Target, an RNA-binding S4 domain-containing protein from unclassified Candidatus Eisenbacteria: MRFDLALFELRLFKSRTAAQEAIERGDARLNGGPVKPSHALKPGDRVTVAHGDRARTYEVLGLPRRGLGKEAARALVREIGEA

Starting nanobody, numbered sequentially rather than by an antibody scheme: EVQLVESGGGLVQAGGSLRLFCAASGFTVSKYAIAWLRQAPGKRREWVADINASNIKFYADSVKDRFTISRDNAKNTVSLQMNSLKPEDTAIYFCARSKRPNRLAPLDFDEKDYYWGQGTQVTVSS

Here is the predicted structure of the unmutated complex.
Amino acid sequence: MRFDLALFELRLFKSRTAAQEAIERGDARLNGGPVKPSHALKPGDRVTVAHGDRARTYEVLGLPRRGLGKEAARALVREIGEA
Amino acid sequence: EVQLVESGGGLVQAGGSLRLFCAASGFTVSKYAIAWLRQAPGKRREWVADINASNIKFYADSVKDRFTISRDNAKNTVSLQMNSLKPEDTAIYFCARSKRPNRLAPLDFDEKDYYWGQGTQVTVSS
Repeated sequence: MRFDLALFELRLFKSRTAAQEAIERGDARLNGGPVKPSHALKPGDRVTVAHGDRARTYEVLGLPRRGLGKEAARALVREIGEA
Repeated sequence: EVQLVESGGGLVQAGGSLRLFCAASGFTVSKYAIAWLRQAPGKRREWVADINASNIKFYADSVKDRFTISRDNAKNTVSLQMNSLKPEDTAIYFCARSKRPNRLAPLDFDEKDYYWGQGTQVTVSS
């Protein structure tokens, strides 16, 4: 699944466009590093999201399906701390 | 003219330390994301660490807890403190900035979209 789409479907961003912009700014990272919005996300990957002067890291437990509710989508990530 | 100049490389034994410097001219380092990348012989350039304009720092897993990126706004420099060096850290180290404001490169860098320094060689002997 594309990283930008996954960030949106996991409810880490309010839109796919917001996810793409965050990736391009370096505010969304995959396994610590910058990647293209089209990069494939897999279960077991780590996602880091930066807001202002803080960042949070999540482990991806599974890939979201289209149309998942917010609670079901958020159950597919586990916060593991800041890096 | 935007320029980046790396310095501080050298030969060091495994377990040793080095501090790299990236001197910037033509722009203010505090306003851009600045990245360190490295290129080992026969490999593609890989991202090592970066610091964004909000002072958030990111590290590759292979260097986390051993390398520290920092910025000196008064000197307009970014530095990379490298501790507990391993032979696999041997590479030419580059600092880089995106040509577009408020952008950072993905791992598959297109070199034409970035300002690069000439690099500084780090060699870690066993």

The target site ran from a helix end (Ile23 to Arg25) across a strand bearing Arg29 to a loop spanning Asn31 to Pro37, with a second loop at Gly52 and Asp53. The binder's CDR3 met the helix and first loop, CDR2 faced Arg29 and the second loop, and framework Trp47 lay against target Gly32 to Pro34. All structures and binding outcomes here were predicted computationally, not measured.

## Design 1

Ala105Tyr enlarged a CDR3 residue that only grazed target Pro34. Predicted affinity was essentially unchanged, and the starting sequence remained the incumbent. The tyrosine merely brushed target Glu24, apparently finding little to pack against.

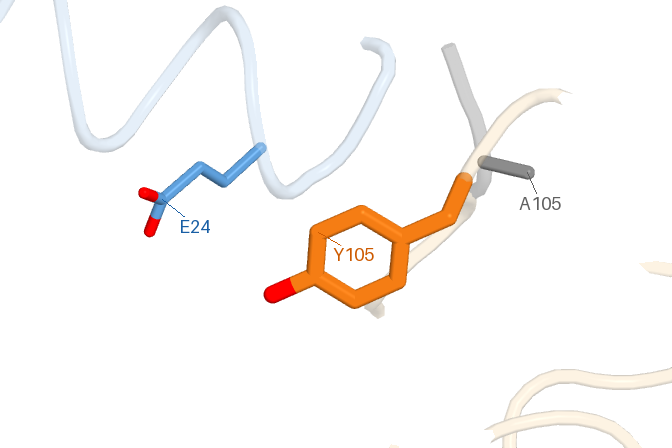
Ala105Tyr near target Glu24, with the old side chain gray, the new one orange and target residues blue. Throughout, dashed lines are the polar contacts of just the one model drawn; the text goes by what most predictions agree on, which may be fewer bonds.

## Design 2

Leu107Phe/Asp108Glu changed CDR3, where the leucine rested on target Pro34 and Val35 and the aspartate just reached Lys36. The design scored about level with the incumbent and was dropped. Phe107 covered target Val35 to Pro37 and Glu108 formed a salt bridge with Lys36, but shifts in neighboring packing may have offset these gains.

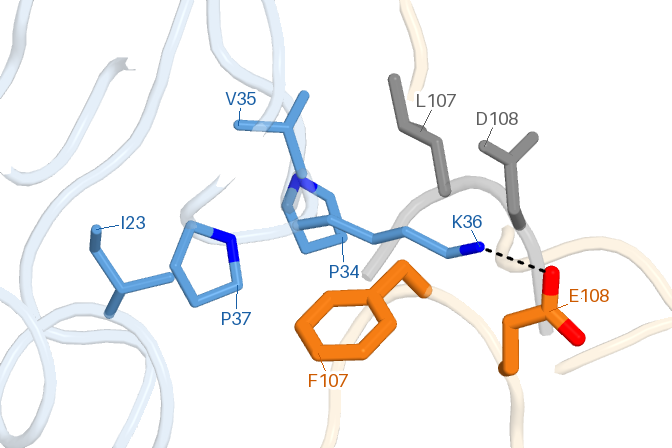
Leu107Phe/Asp108Glu beside target Ile23 and Pro34 to Pro37.

## Design 3

Ser54Arg/Tyr59Ser/Pro106Leu spanned two loops. In CDR2, Ser54 skimmed target Gly52 and Asp53, and Tyr59 skimmed Gly32; in CDR3, Pro106 leaned on target Lys36. Predicted affinity rose, making this the incumbent. Binder Arg54 formed a salt bridge with target Asp27 and hydrogen-bonded to the Gly52 backbone, while Ser59 and Leu106 made only slight contact. The arginine was the likeliest contributor, though it was not tested alone.

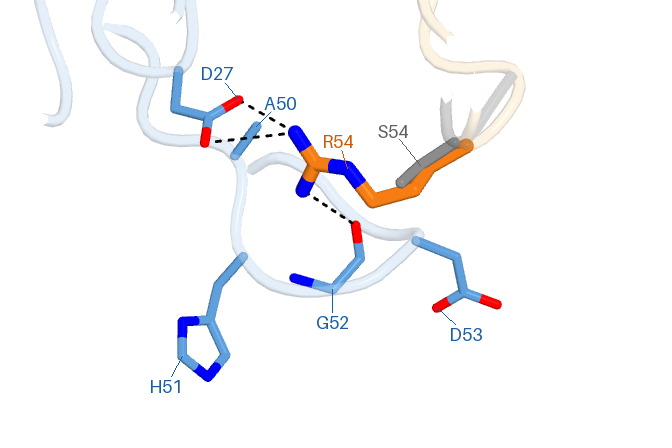
Ser54Arg among target Asp27 and Ala50 to Asp53.

## Design 4

Phe58Lys replaced the CDR2 ring lying against target Arg29 and Thr48. Predicted affinity fell sharply, and no reliable bound arrangement emerged. Losing the broad nonpolar face probably hurt, perhaps compounded by placing a positive charge beside Arg29.

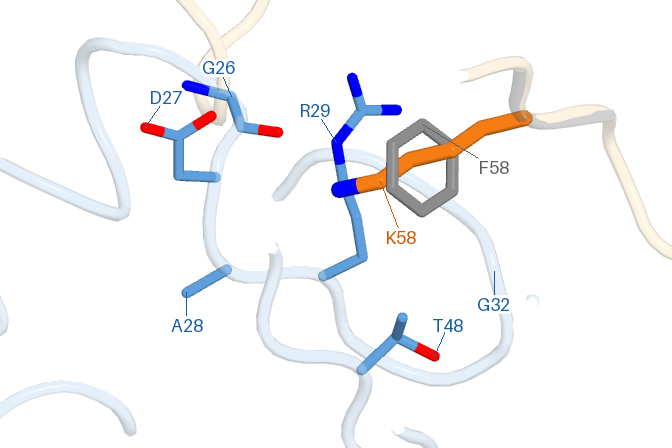
Phe58Lys overlaid on the incumbent's pose, near target Arg29 and Thr48.

## Design 5

Phe58Asn/Leu107Tyr altered the same ring and the CDR3 leucine, which by then contacted target Ile23, Glu24, Pro34 and Val35. The design scored far below the incumbent and could not be placed confidently. Removing the phenylalanine again was a plausible cause, although the bulkier tyrosine may have contributed.

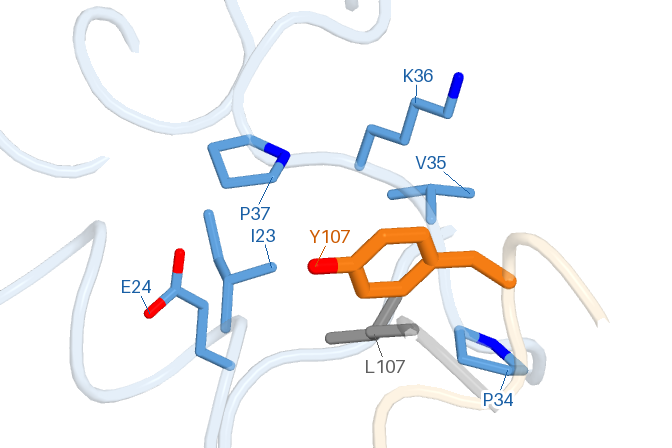
Leu107Tyr with target Ile23, Glu24 and Pro34 to Pro37.

## Design 6

Asn52Leu/Asn102Lys replaced two lightly engaged asparagines, one in CDR2 by target Asp27 and one in CDR3 by target Arg25. The predicted effect was positive, and both substitutions were kept. Leu52 grazed target Arg25 to Asp27 and Arg29, Lys102 grazed Glu24 and Arg25, and binder Leu107 lost its packing against Pro34. These contacts did not explain the gain.

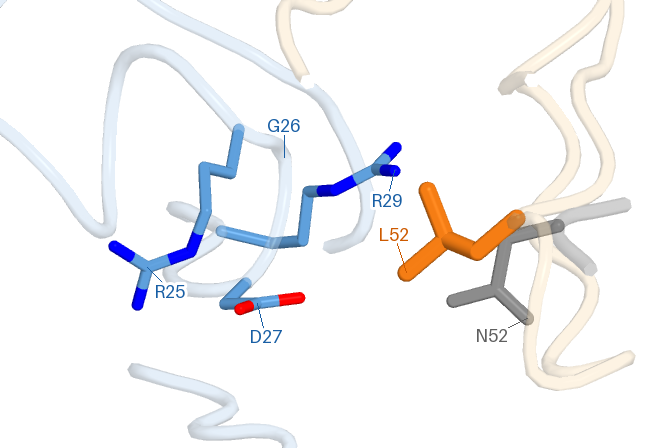
Asn52Leu facing target Arg25, Gly26, Asp27 and Arg29.

## Design 7

Asp50Ser/Leu52Asp moved a negative charge within CDR2. Asp50 had formed a salt bridge with target Arg29, while Leu52 sat loosely near Asp27. Predicted affinity decreased steeply, leaving the binder's position uncertain. The pair probably traded a useful ion pair for repulsion from target Asp27.

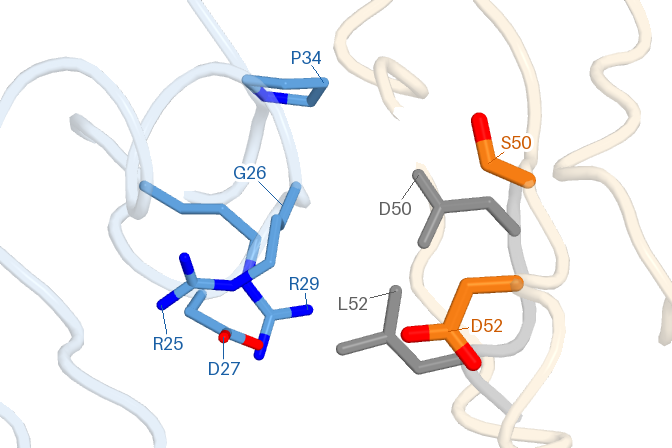
Asp50Ser/Leu52Asp near target Asp27 and Arg29.

## Design 8

In Asn55Gly/Leu104Val/Ala105Val, neither CDR2 Asn55 nor CDR3 Ala105 had a consistent partner. Leu104 shared a backbone hydrogen bond with target Glu24 and covered Gly26 and Pro34. The design scored above the incumbent and replaced it. Val104 kept the bond and settled on target Arg25 and Gly26, while Val105 brushed Pro34. Binder Leu106 gained packing against Lys36, and Leu107 gained packing and a backbone hydrogen bond with Pro34. CDR3 appeared better seated, though no single substitution could be credited.

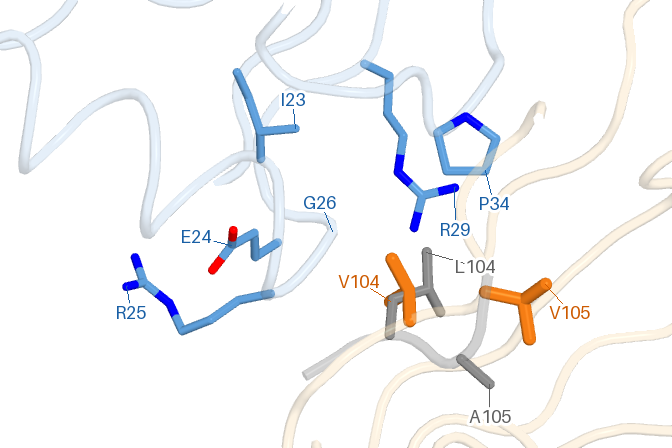
Leu104Val/Ala105Val beside target Ile23 to Gly26 and Pro34.

## Design 9

Leu52Trp/Ile56Glu/Leu106Glu changed three aliphatic residues. Leu52 lay loosely around target Gly26, CDR2 Ile56 rested on Asp53, and Leu106 contacted Pro34 and Lys36. The predicted effect was strongly negative, with no dependable complex. Repulsion between Glu56 and target Asp53, crowding by tryptophan, or lost nonpolar packing at 106 could each have been responsible.

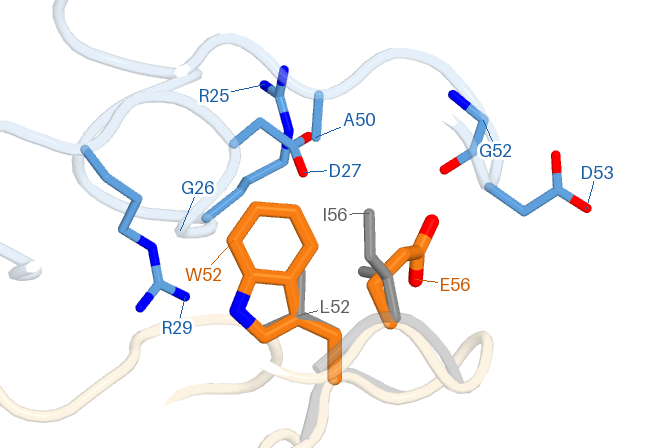
Leu52Trp/Ile56Glu overlaid on the incumbent's pose, near target Asp27, Arg29 and Asp53.

## Design 10

Lys102Tyr/Val104Lys altered CDR3 at the target helix. Lys102 had skimmed Glu24 and Arg25, while Val104 bonded to the Glu24 backbone and covered Arg25 and Gly26. Predicted affinity fell. Tyr102 found no lasting contact, and the backbone bond passed to Val105. Lys104 formed a salt bridge with target Glu24, but binder Arg103 lost its own, so the new ion pair apparently just displaced an existing one.

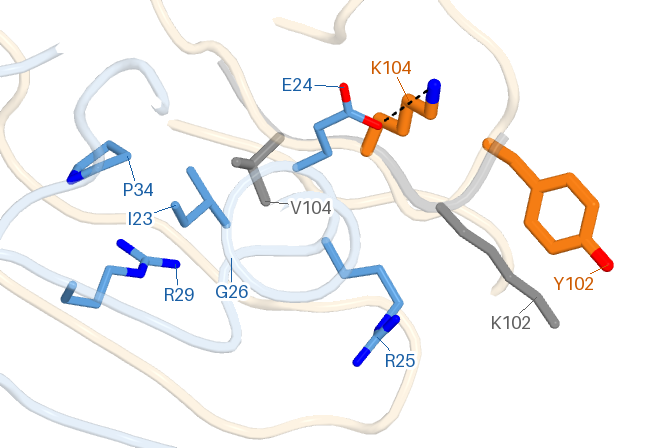
Lys102Tyr/Val104Lys near target Glu24, Arg25 and Gly26.

## Design 11

Arg54Leu/Phe58His/Leu107Met replaced the arginine holding target Asp27 and Gly52, the ring on Arg29, and the leucine on Pro34 and Val35. A large decrease in predicted affinity followed. His58 hydrogen-bonded to target Arg29 and Met107 preserved the leucine's contacts, but Leu54 disengaged and binder Trp47 left Gly32. The lost arginine contacts and the smaller, more polar ring were both plausible causes.

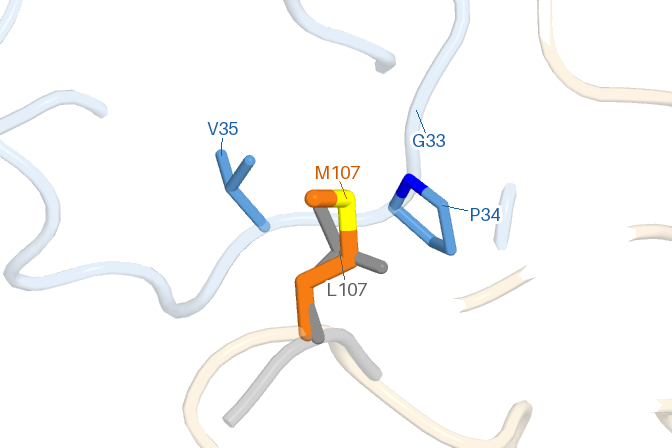
Leu107Met against target Gly33, Pro34 and Val35.

## Design 12

Asp50Asn/Arg54Leu/Val104Ala neutralized the CDR2 partners of target Arg29 and Asp27 and shortened the side chain on Arg25 and Gly26. It scored far below the incumbent, without a trustworthy binding geometry. Removing two salt bridges probably mattered, since asparagine retains aspartate's shape but not its charge, and leucine offers no polar group.

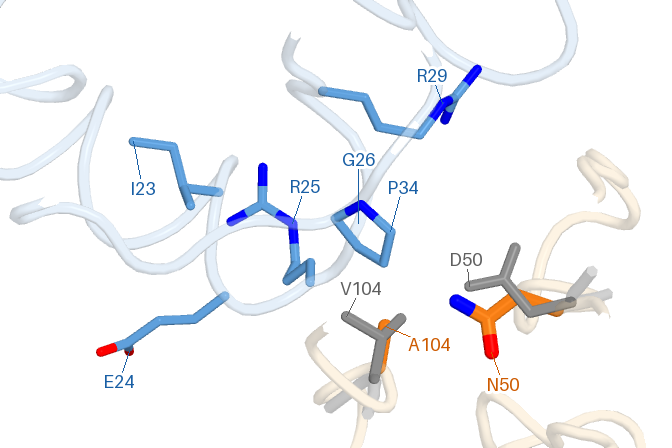
Asp50Asn/Val104Ala with target Glu24 to Gly26 and Arg29.

## Design 13

Asp108Pro changed a CDR3 residue that lay against target Lys36 and hydrogen-bonded to it through its own backbone. Predicted affinity increased, and the proline was carried forward. The hydrogen bond survived, and binder Leu106 spread onto target Ile23, Glu24 and Val35 as Leu107 released Val35. Proline restricts backbone rotation and may have favored a loop shape that seated Leu106 more deeply.

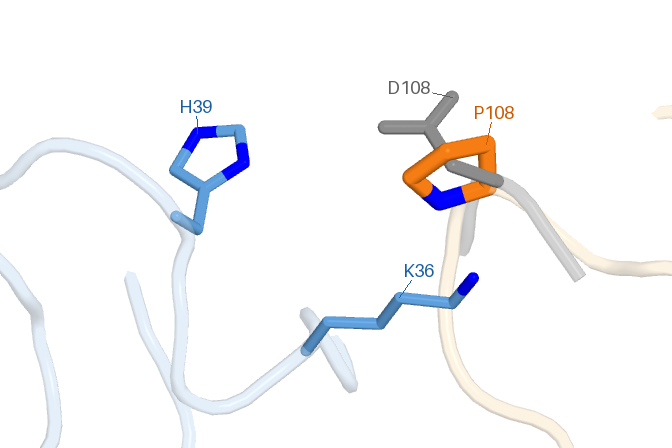
Asp108Pro beside target Lys36 and His39.

## Design 14

Asp50Met/Lys102Arg/Leu106Asp changed the partner of target Arg29, the lysine skimming the helix, and the leucine nestled among Ile23, Glu24 and Pro34 to Lys36. Predicted affinity fell heavily, and the complex was poorly defined. Likely reasons were the missing salt bridge and a carboxylate introduced into a largely nonpolar patch beside target Glu24.

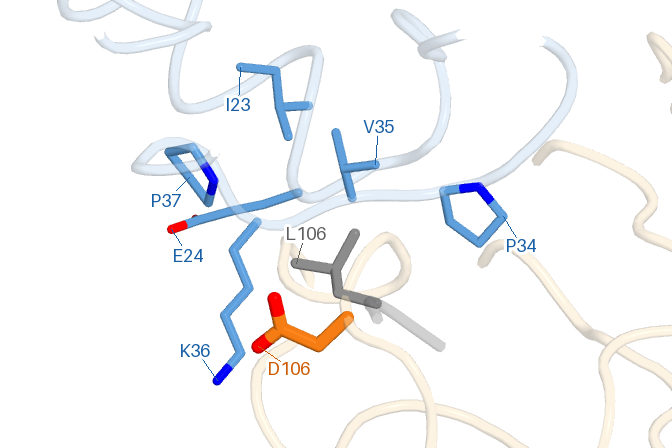
Leu106Asp among target Ile23, Glu24 and Pro34 to Pro37.

## Design 15

Leu52Pro/Arg54Lys/Phe58Asp reworked CDR2 at its light contact around target Gly26, its bonds to Asp27 and Gly52, and its packing against Arg29. The predicted effect was large and negative. Asp58 formed a salt bridge with target Arg29, but Pro52 and Lys54 made only glancing contacts. In the framework, Trp47 lost target Gly32 and Gly33, and Asp61 lost its salt bridge with Arg46. An added ion pair apparently could not compensate, and lysine did not reproduce arginine's bonds.

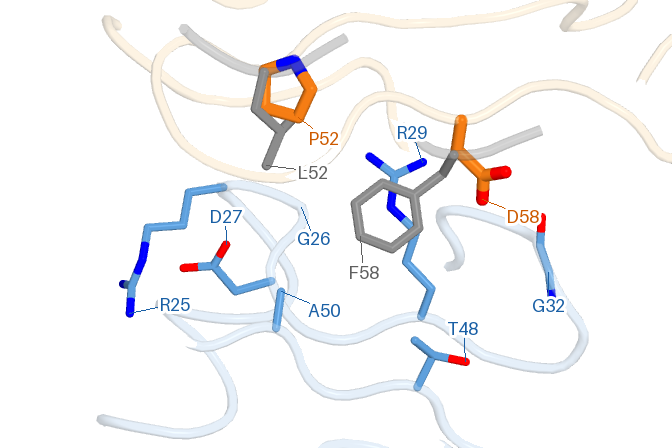
Leu52Pro/Phe58Asp near target Arg25, Arg29 and Thr48.

## Design 16

Arg54Met/Phe58Gln/Val105Met replaced the partners of target Asp27, Gly52 and Arg29, plus a valine grazing Pro34. The design scored far below the incumbent. Both methionines made only faint contact. Gln58 hydrogen-bonded to target Arg29, but binder Trp47 lost Gly32 and Gly33, and binder Lys64 lost its bond to the Ala83 backbone. As with histidine and aspartate, a polar residue at 58 coincided with looser framework packing, though all three designs also lacked binder Arg54.

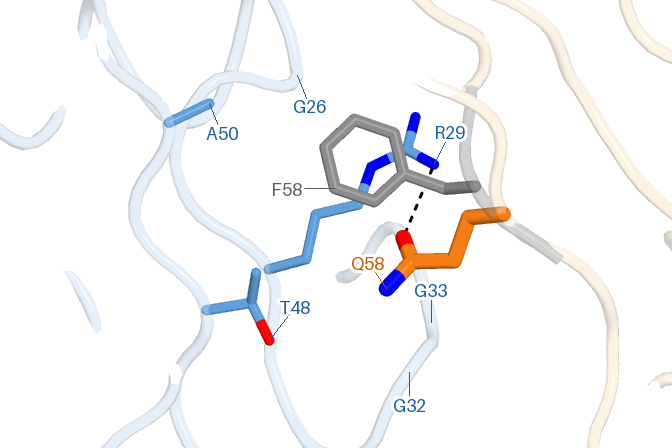
Phe58Gln beside target Arg29, Gly32 and Thr48.

## The resulting binder

Design 13 was the best overall, with predicted affinity far above the start and a confidently modelled interface. It carried Asn52Leu/Ser54Arg/Asn55Gly/Tyr59Ser/Asn102Lys/Leu104Val/Ala105Val/Pro106Leu/Asp108Pro.

Its sequence: EVQLVESGGGLVQAGGSLRLFCAASGFTVSKYAIAWLRQAPGKRREWVADILARGIKFSADSVKDRFTISRDNAKNTVSLQMNSLKPEDTAIYFCARSKRPKRVVLLPFDEKDYYWGQGTQVTVSS

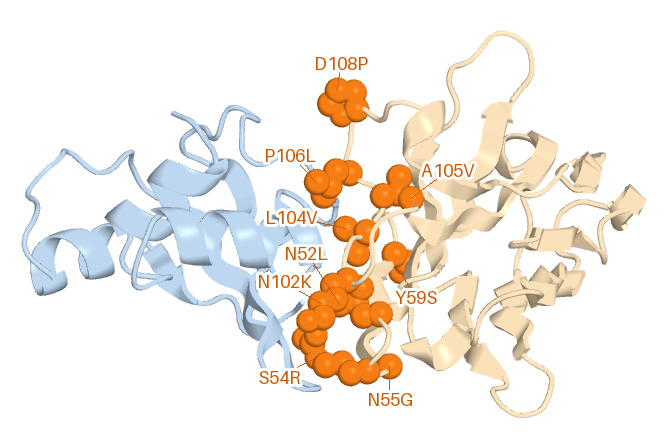
The final complex, with the target pale blue, the binder pale orange and substituted side chains as orange spheres.

In CDR2, the predictions favored Asp50 pairing with target Arg29, Phe58 lying against that same arginine, and binder Arg54 reaching target Asp27 and Gly52. In CDR3, they favored a compact nonpolar residue at 104, leucine at 106 between the target's helix and loop, and proline at 108. Binder Arg103 paired with target Glu24, and the CDR3 backbone bonded to Glu24, Pro34 and Lys36. Framework Trp47, Asp61 and Lys64, with CDR2 Ile56, completed the interface.

The predictions disfavored designs that removed binder Asp50 or Arg54, made position 58 polar or charged, put acids at 52, 56 or 106, or put lysine at 104. Among these preferences, only Phe58Lys and Asp108Pro were tested singly, so the rest were inferred from combinations. Overall, they favored preserving the CDR2 salt bridges and aromatic contact while refining the shape and nonpolar fit of CDR3.